The binder, a nanobody, covers a loop of the target built around an exposed tryptophan, along with neighbouring helices and residues near the C-terminus. The target is a DUF6922 domain-containing protein from the Patescibacteria group. All structures and binding outcomes here are computational estimates, and none has been measured.

Target sequence: MNKIKEKQNFKKTFPRIPENWQGILWSCNIKKLDWEKDKNYIIHQVLMYGDLNDIALLFKIYSKKEMREVFKKKPMKIYTPQTFNFIKKIILGIRDKSLSPEKYVKTLY

Starting nanobody: QVQLQESGGGLVQPGGSLRLSCAASGFTISDYSMGWFRQAPGKEREFVAASLKIDGELNYADSVKGRFTISTDNAKNTVYLQMNSLNSGDTAVYYCAAQRLTLRGGSYAPLMQYWGQGTQVTVSS

The predicted pose of the binder on its target:
Amino acid sequence: MNKIKEKQNFKKTFPRIPENWQGILWSCNIKKLDWEKDKNYIIHQVLMYGDLNDIALLFKIYSKKEMREVFKKKPMKIYTPQTFNFIKKIILGIRDKSLSPEKYVKTLY
Amino acid sequence: QVQLQESGGGLVQPGGSLRLSCAASGFTISDYSMGWFRQAPGKEREFVAASLKIDGELNYADSVKGRFTISTDNAKNTVYLQMNSLNSGDTAVYYCAAQRLTLRGGSYAPLMQYWGQGTQVTVSS
């Protein structure tokens, strides 16, 4: 069963990145970001720096499965301990022992 | 030891100017996107300005565009925020931030991030 439709499908859920996200995606120009190509950066930055409304929008773009896969397979060392725990347990529903905090929680300045 | 140290905050009258500095040690700012954020009492930390490593572009929050200017001095390993035409809405603790990105197959991902301790800016008559 060939998934050609997925590659050619123009999804309405891929609008322009919200202009008010420039402060969340602050280390890149949002006008040059792509939802598919820059998925790893967008997911981690919004999970760490977005509010609950921003995270809700993120779930309109990406499935929970995709979000969990990015979070698990592409860890980023940008989180506070409190946000890491919140995102893992509450937002993504991931068991504690499956992820090492050391790959996510930033050493203090 | 990695450190970002802000300075130049203070008390200023409306319409006045201040220049904030952020001296970095333990890493080279030219390898990072550098940013300024601020936090007013009872509010969440908000983005102010950034100097992007990869594109060299400067980004500003709408509330400060035209009034604030971010700049860098790589020789002094320091980032600046020139703040003009200050108003009471600019009262906040200002924080310097640095974020290093990695680029894999055209995808950006944050690798490293640091924050300063903050410097107080108070705009009052």

Residues are numbered sequentially along each chain, without an antibody numbering scheme, and every change is in the binder. Initially, binder Phe37, Phe47, Ala97 and Gln99 gather around target Trp26. CDR2 meets target Ser27, Cys28, Asn29 and Lys32, while CDR3 extends across target Tyr41, Met76 and Ile78. The starting design is the first running best.

## Mutant 1

The changes are p.Leu52Arg/p.Leu101Ile/p.Gly106Asp. Leu52 in CDR2 rests on target Ser27, Cys28 and Asn29. In CDR3, Leu101 meets target Ser27 and Tyr41, and Gly106 grazes target Lys37 and Asp38.

One would expect this mutant to bind more weakly than the running best. It has no reliable modelled pose, so its contacts are unknown. Arginine may suit this uncharged patch poorly, particularly with target Lys32 nearby.

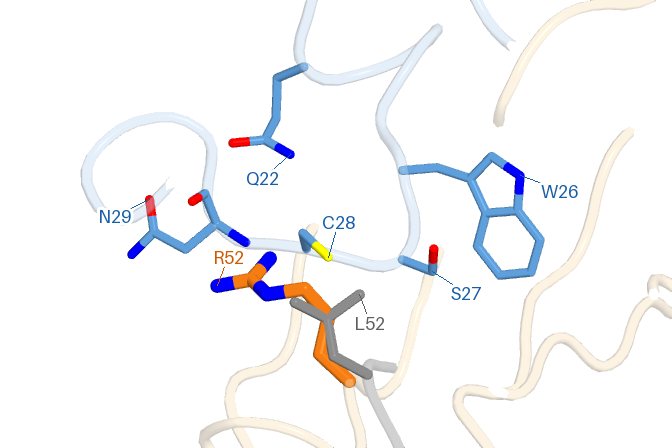
The p.Leu52Arg site by target Trp26, Ser27, Cys28 and Asn29, with the old side chain gray, the new one orange and target residues blue. Throughout, dashed lines are the polar contacts of just the one model drawn; the description keeps to bonds found in a majority of the models.

## Mutant 2

In p.Ser33Asp/p.Leu101Phe/p.Tyr108Asn, Ser33 of CDR1 sits against target Ser27 and hydrogen-bonds to its backbone. Leu101 touches target Ser27 and Tyr41. Tyr108 in CDR3 contacts target Cys28 and Tyr41, and its backbone bonds to target Asp38 and Tyr41.

Against the running best, the mutant is predicted to bind far more weakly. Its placement is uncertain. A charge against the target backbone, crowding at 101 and lost nonpolar surface at 108 are all plausible causes.

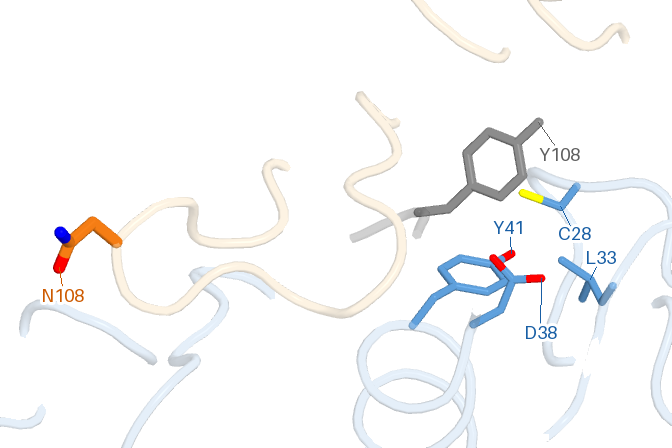
The p.Tyr108Asn change laid onto the earlier pose, with target Cys28, Leu33, Asp38 and Tyr41.

## Mutant 3

Next comes p.Leu52Ile/p.Ala98Phe/p.Leu101Val. Leu52 covers target Ser27, Cys28 and Asn29, Ala98 in CDR3 only brushes target Trp26, and Leu101 meets target Ser27 and Tyr41.

With these changes, predicted affinity rises sharply, and the mutant becomes the running best. Ile52 keeps the same partners, Val101 now meets target Cys28, and Phe98 remains marginal to the interface. Framework Val2 and Leu4 reach target Tyr109, although binder Glu57 loses its salt bridge to target Lys32. Compact branched side chains may fit the loop better, but no change can be credited alone.

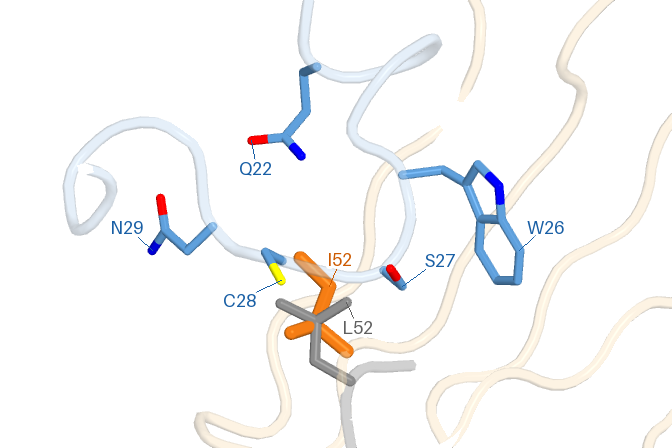
The p.Leu52Ile site with target Gln22, Trp26, Ser27, Cys28 and Asn29.

## Mutant 4

The changes in p.Phe98His/p.Gly106Asp/p.Tyr114Leu all fall in CDR3. Phe98 and Gly106 skim target Trp26 and Lys37 respectively, and Tyr114 lies against target Tyr109.

The mutant is expected to bind much more weakly than the running best. The binder shifts, and Asp106 forms a salt bridge with target Lys74. However, Leu114, Val2 and Leu4 all lose target Tyr109, and binder Arg104 approaches the like-charged target Lys37. These costs may outweigh the new ion pair.

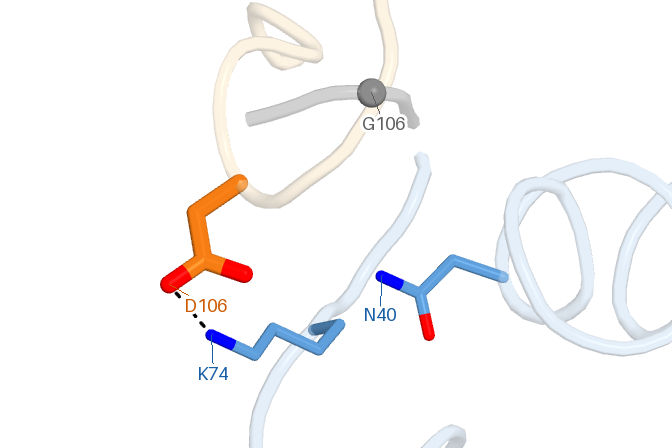
The p.Gly106Asp site with target Asn40 and Lys74, the old binder laid onto the new pose.

## Mutant 5

In p.Ser33Val/p.Asn59Glu/p.Tyr114Trp, Ser33 bonds to the backbone of target Ser27, Asn59 in CDR2 touches target Gln22, and Tyr114 contacts target Tyr109.

Compared with the running best, computed binding is far weaker, and no dependable pose emerges. Valine cannot make the hydrogen bond that Ser33 provides, which may contribute.

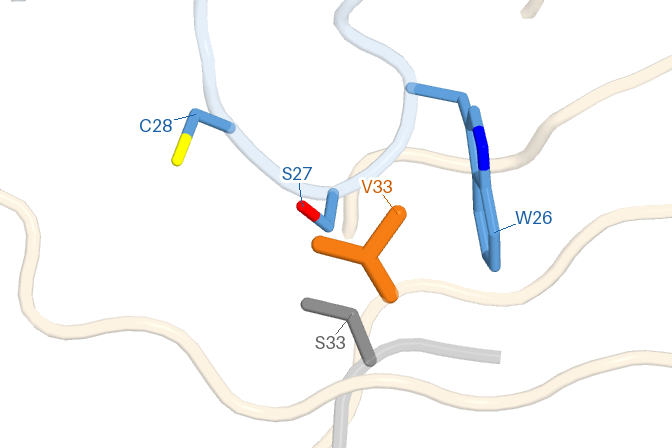
The p.Ser33Val site beside target Trp26, Ser27 and Cys28.

## Mutant 6

The changes p.Thr102Glu/p.Tyr108Leu/p.Met112Pro lie in CDR3. Thr102 and Met112 have no consistent target partner. Tyr108 touches target Cys28 and Leu33, and its backbone bonds to target Asp38.

Predicted affinity rises, and this mutant is the new running best. In a shifted pose, Leu108 rests on target Tyr41 and Pro112 on target Lys106, while Glu102 stays out of contact. Framework Phe37 and Phe47 gain target Gly23 and Gln22 respectively, and Glu57 recovers its salt bridge, though Val2 and Leu4 leave target Tyr109. Leucine and a stiffening proline may together help seat CDR3.

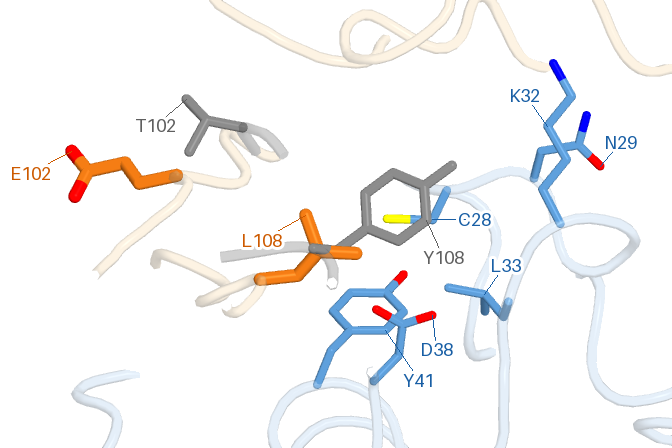
The p.Tyr108Leu and p.Thr102Glu sites with target Cys28, Lys32, Leu33, Asp38 and Tyr41.

## Mutant 7

In p.Ser33Tyr/p.Val101Ile/p.Tyr114Leu, Ser33 bonds to target Ser27, Val101 meets target Cys28 and Tyr41, and Tyr114 now just brushes target Leu108.

One would expect far weaker binding than with the running best. The model cannot place this mutant with confidence. Enlarging both 33 and 101 may overfill the space beside the target loop.

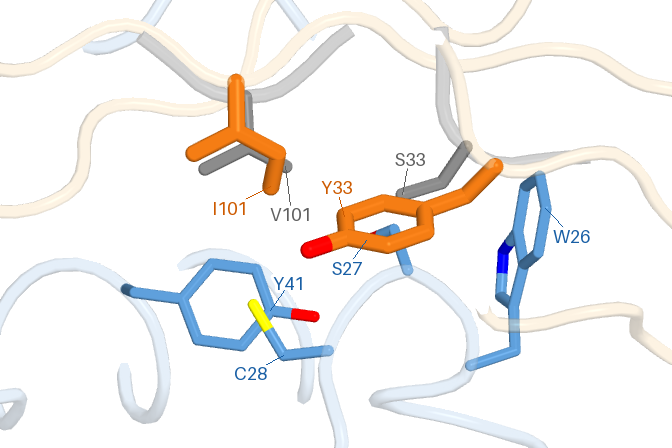
The p.Ser33Tyr and p.Val101Ile sites with target Trp26, Ser27, Cys28 and Tyr41.

## Mutant 8

This mutant carries p.Ser33Met/p.Asp55Lys/p.Leu108Arg. Ser33 bonds to target Ser27, and Leu108 rests on target Tyr41. Asp55 in CDR2 hydrogen-bonds to target Asn29 and pairs with target Lys32.

It is predicted to bind much more weakly than the running best. The pose moves, and Arg108 gains a salt bridge to target Asp38. Met33 touches target Ser27 without the hydrogen bond, Lys55 finds no stable partner, and Glu57 loses its salt bridge. Reversing the charge facing target Lys32 probably contributes.

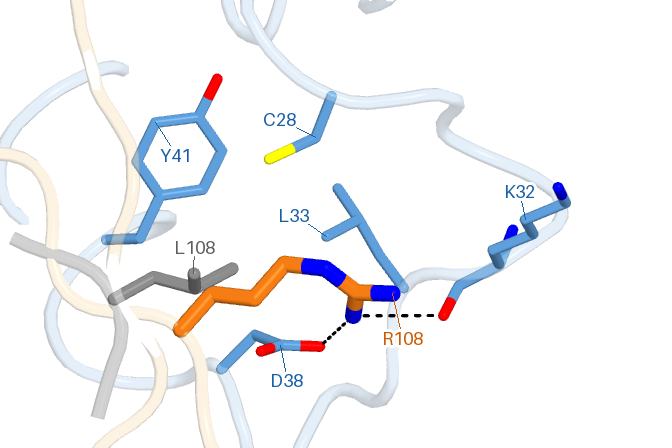
The p.Leu108Arg site with target Cys28, Lys32, Leu33, Asp38 and Tyr41.

## Mutant 9

Here p.Glu57Asp/p.Leu108Tyr/p.Pro112Met shortens a CDR2 acid and restores two starting residues. Glu57 bonds to target Asn29 and Lys32, Leu108 contacts target Tyr41, and Pro112 contacts target Lys106.

Predicted affinity falls steeply. Asp57 keeps both interactions, but the binder shifts and Tyr108 and Met112 hardly reach the target. Phe37 and Phe47 lose target Gly23 and Gln22, and Asp55 loses its bond to target Asn29. The reversions are plausible causes, though the shorter acid is not cleared.

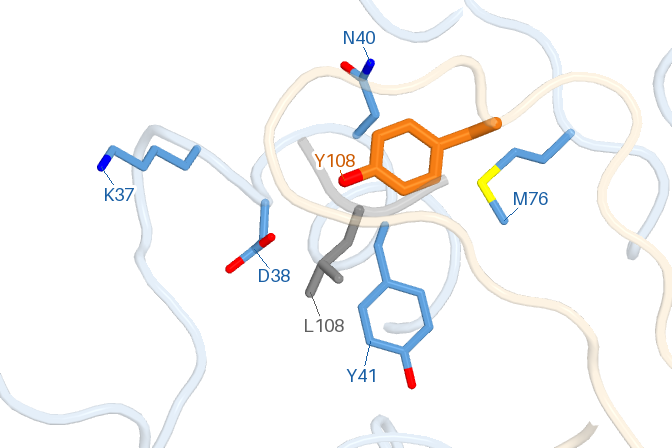
The p.Leu108Tyr site with target Lys37, Asp38, Asn40 and Tyr41, the old binder laid onto the new pose.

## Mutant 10

In p.Ala50Glu/p.Val101Ile/p.Tyr114His, Ala50 of CDR2 grazes target Trp26, Val101 meets target Cys28 and Tyr41, and Tyr114 lightly touches target Leu108.

The mutant is expected to bind far more weakly than the running best, and its pose is unresolved. Glu50 could bury a charge beside the target tryptophan. Ile101 again accompanies a predicted loss, but never appears alone.

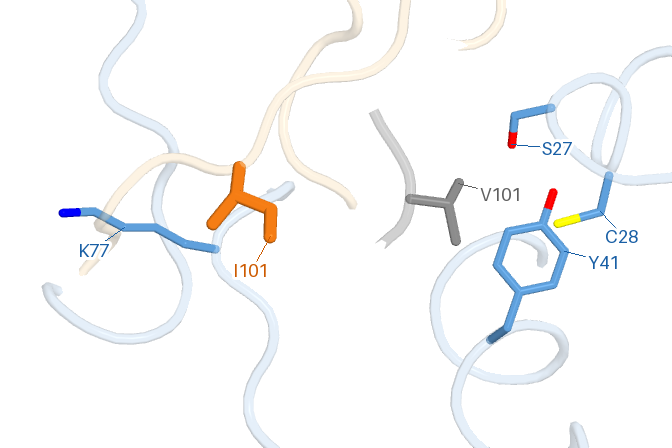
The p.Val101Ile change laid onto the earlier pose, with target Ser27, Cys28, Tyr41 and Lys77.

## Mutant 11

The changes are p.Asp55Tyr/p.Phe98Met/p.Gln113Thr. Asp55 bonds to target Asn29 and Lys32, Phe98 skims target Trp26, and Gln113 in CDR3 lies against target Trp26 and Tyr49.

Relative to the running best, modelled binding is much weaker. Tyr55 touches target Lys32 without a salt bridge, and Met98 stays peripheral. Thr113 leaves both aromatic rings, making a backbone hydrogen bond to target Lys106. Losing the charge at 55 and the reach at 113 may both matter.

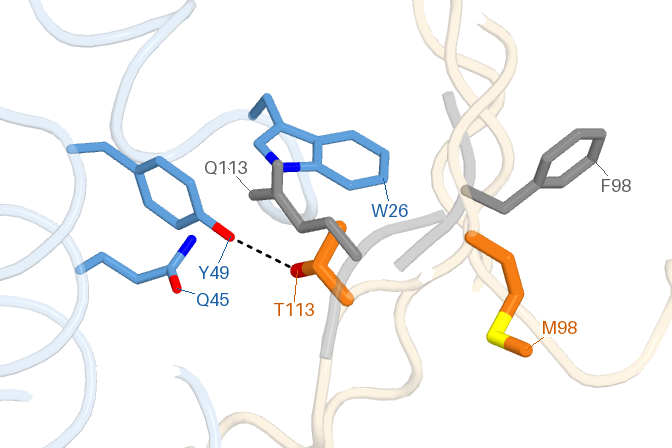
The p.Gln113Thr and p.Phe98Met sites with target Trp26, Gln45 and Tyr49.

## Mutant 12

In p.Ser33Asp/p.Glu57Gln/p.Ser107Phe, each old residue hydrogen-bonds to the target: Ser33 to Ser27, Glu57 to Asn29, and Ser107 in CDR3 to Asn40. Glu57 also pairs with target Lys32.

With these changes, predicted affinity drops sharply, leaving no trustworthy pose. Gln57 cannot form a salt bridge, Phe107 has no hydroxyl, and Asp33 again puts a charge by the target backbone. Any of these could contribute.

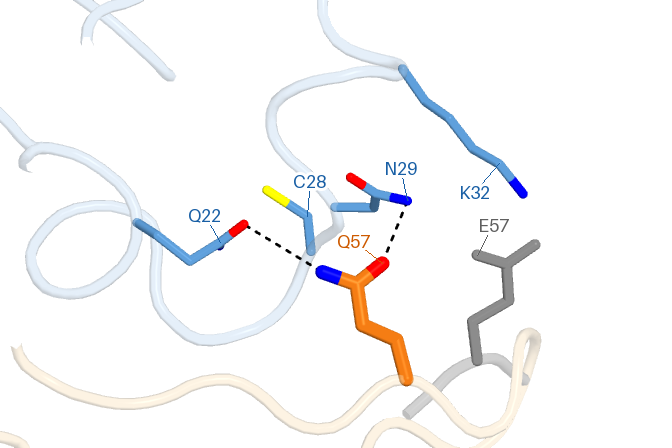
The p.Glu57Gln site with target Gln22, Cys28, Asn29 and Lys32.

## Mutant 13

All the changes in p.Ile52Phe/p.Ala97Leu/p.Phe98Tyr add bulk. Ile52 rests on target Cys28 and Asn29. Ala97 contacts target Trp26, which Phe98 only brushes.

One would expect much weaker binding than with the running best. Yet Phe52 adds target Gln22 and Ser27 to its partners, Leu97 still meets target Trp26, and Tyr98 stays marginal. The contacts do not explain the result, though crowding is possible.

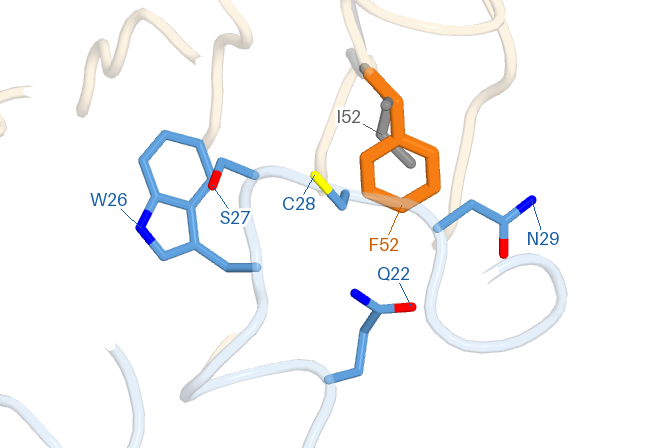
The p.Ile52Phe site with target Gln22, Trp26, Ser27, Cys28 and Asn29.

## Mutant 14

The combination p.Ile52Phe/p.Leu108Tyr/p.Pro112Met replaces the residues touching target Cys28 and Asn29, target Tyr41, and target Lys106, respectively.

This mutant is predicted to bind far more weakly than the running best. Phe52 spreads along the loop and Tyr108 returns to target Cys28, Leu33 and Asp38. In the shifted pose, Phe37 and Phe47 lose target Gly23 and Gln22, Glu57 loses its salt bridge, and binder Arg45 nears the like-charged target Lys106. As in mutant 9, the reversions may unseat the framework.

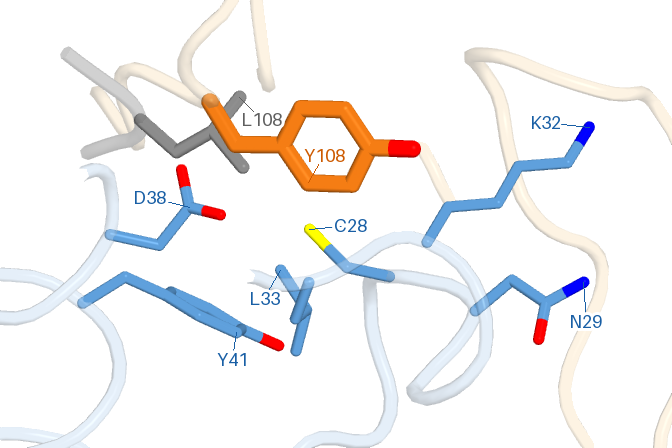
The p.Leu108Tyr site with target Cys28, Lys32, Leu33, Asp38 and Tyr41.

## Mutant 15

In p.Ile52Phe/p.Leu108Pro/p.Leu111Ile, Ile52 contacts target Cys28 and Asn29, Leu108 rests on target Tyr41, and Leu111 in CDR3 grazes target Ile78.

Computed affinity falls a long way. Phe52 still covers the loop, but Pro108 has no lasting contact. The binder moves, with Ile111 replacing Ala109 against target Met76 and the framework again losing target Gly23 and Gln22. Proline at 108 may distort CDR3 as well as removing leucine's contact.

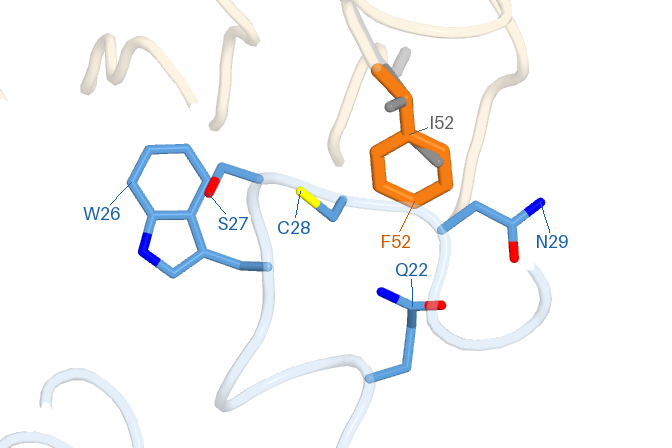
The p.Ile52Phe site with target Gln22, Trp26, Ser27, Cys28 and Asn29.

## Mutant 16

The changes are p.Ile52Tyr/p.Asn59Ser/p.Gln113Lys. Ile52 meets target Cys28 and Asn29, Asn59 hydrogen-bonds to target Gln22, and Gln113 lies against target Trp26 and Tyr49.

One would expect this mutant to bind far more weakly than the running best. No convincing pose is found. Another aromatic ring at 52 may fit poorly, Ser59 may fall short of its partner, and Lys113 brings positive charge near target Lys106.

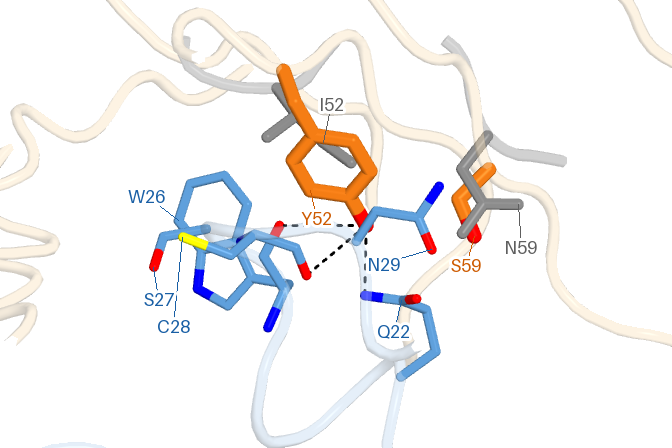
The p.Ile52Tyr and p.Asn59Ser sites with target Gln22, Trp26, Ser27, Cys28 and Asn29.

## What the predictions favor

The overall best is mutant 6, which carries p.Leu52Ile/p.Ala98Phe/p.Leu101Val/p.Thr102Glu/p.Tyr108Leu/p.Met112Pro. It has a confidently modelled interface and is predicted to bind far more tightly than the starting design.

Final sequence: QVQLQESGGGLVQPGGSLRLSCAASGFTISDYSMGWFRQAPGKEREFVAASIKIDGELNYADSVKGRFTISTDNAKNTVYLQMNSLNSGDTAVYYCAFQRVELRGGSLAPLPQYWGQGTQVTVSS

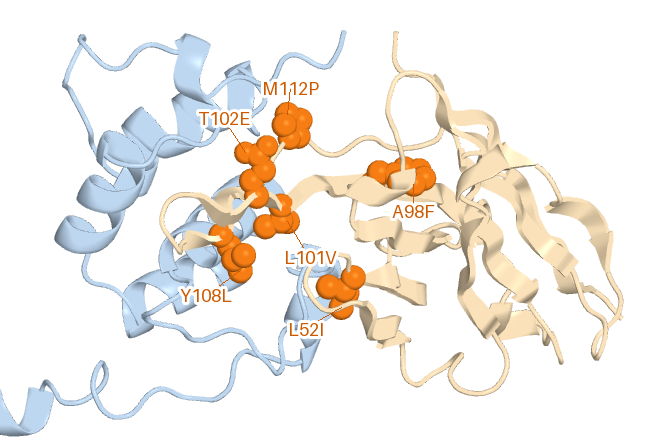
The final complex, with the target pale blue, the binder pale orange and side chains that differ from the start as orange spheres.

Because changes always come in groups, the preferences at single positions are inferences. The predictions favor enclosing target Trp26 with binder Phe37, Phe47, Ala97, Gln99 and Gln113. Along target Ser27 to Asn29, they favor a small hydrogen-bonding serine at 33 and compact aliphatic residues, Ile52 and Val101. Acids at 55 and 57 complement target Asn29 and Lys32, while polar Asn59 and Ser107 bond to target Gln22 and Asn40.

In CDR3, the favored arrangement puts Leu108 and Pro110 on target Tyr41, Ala109 on target Met76, and Pro112 on target Lys106. Phe98 and Glu102 are retained, but direct contacts establish no role for them.

The predictions argue against replacing Ser33 or Tyr114, putting arginine or an aromatic ring at 52, enlarging Val101, removing the acids facing target Lys32, or giving up Leu108 and Pro112. Extra contact or a new salt bridge does not by itself improve predicted binding, especially when the binder shifts and loses contacts elsewhere.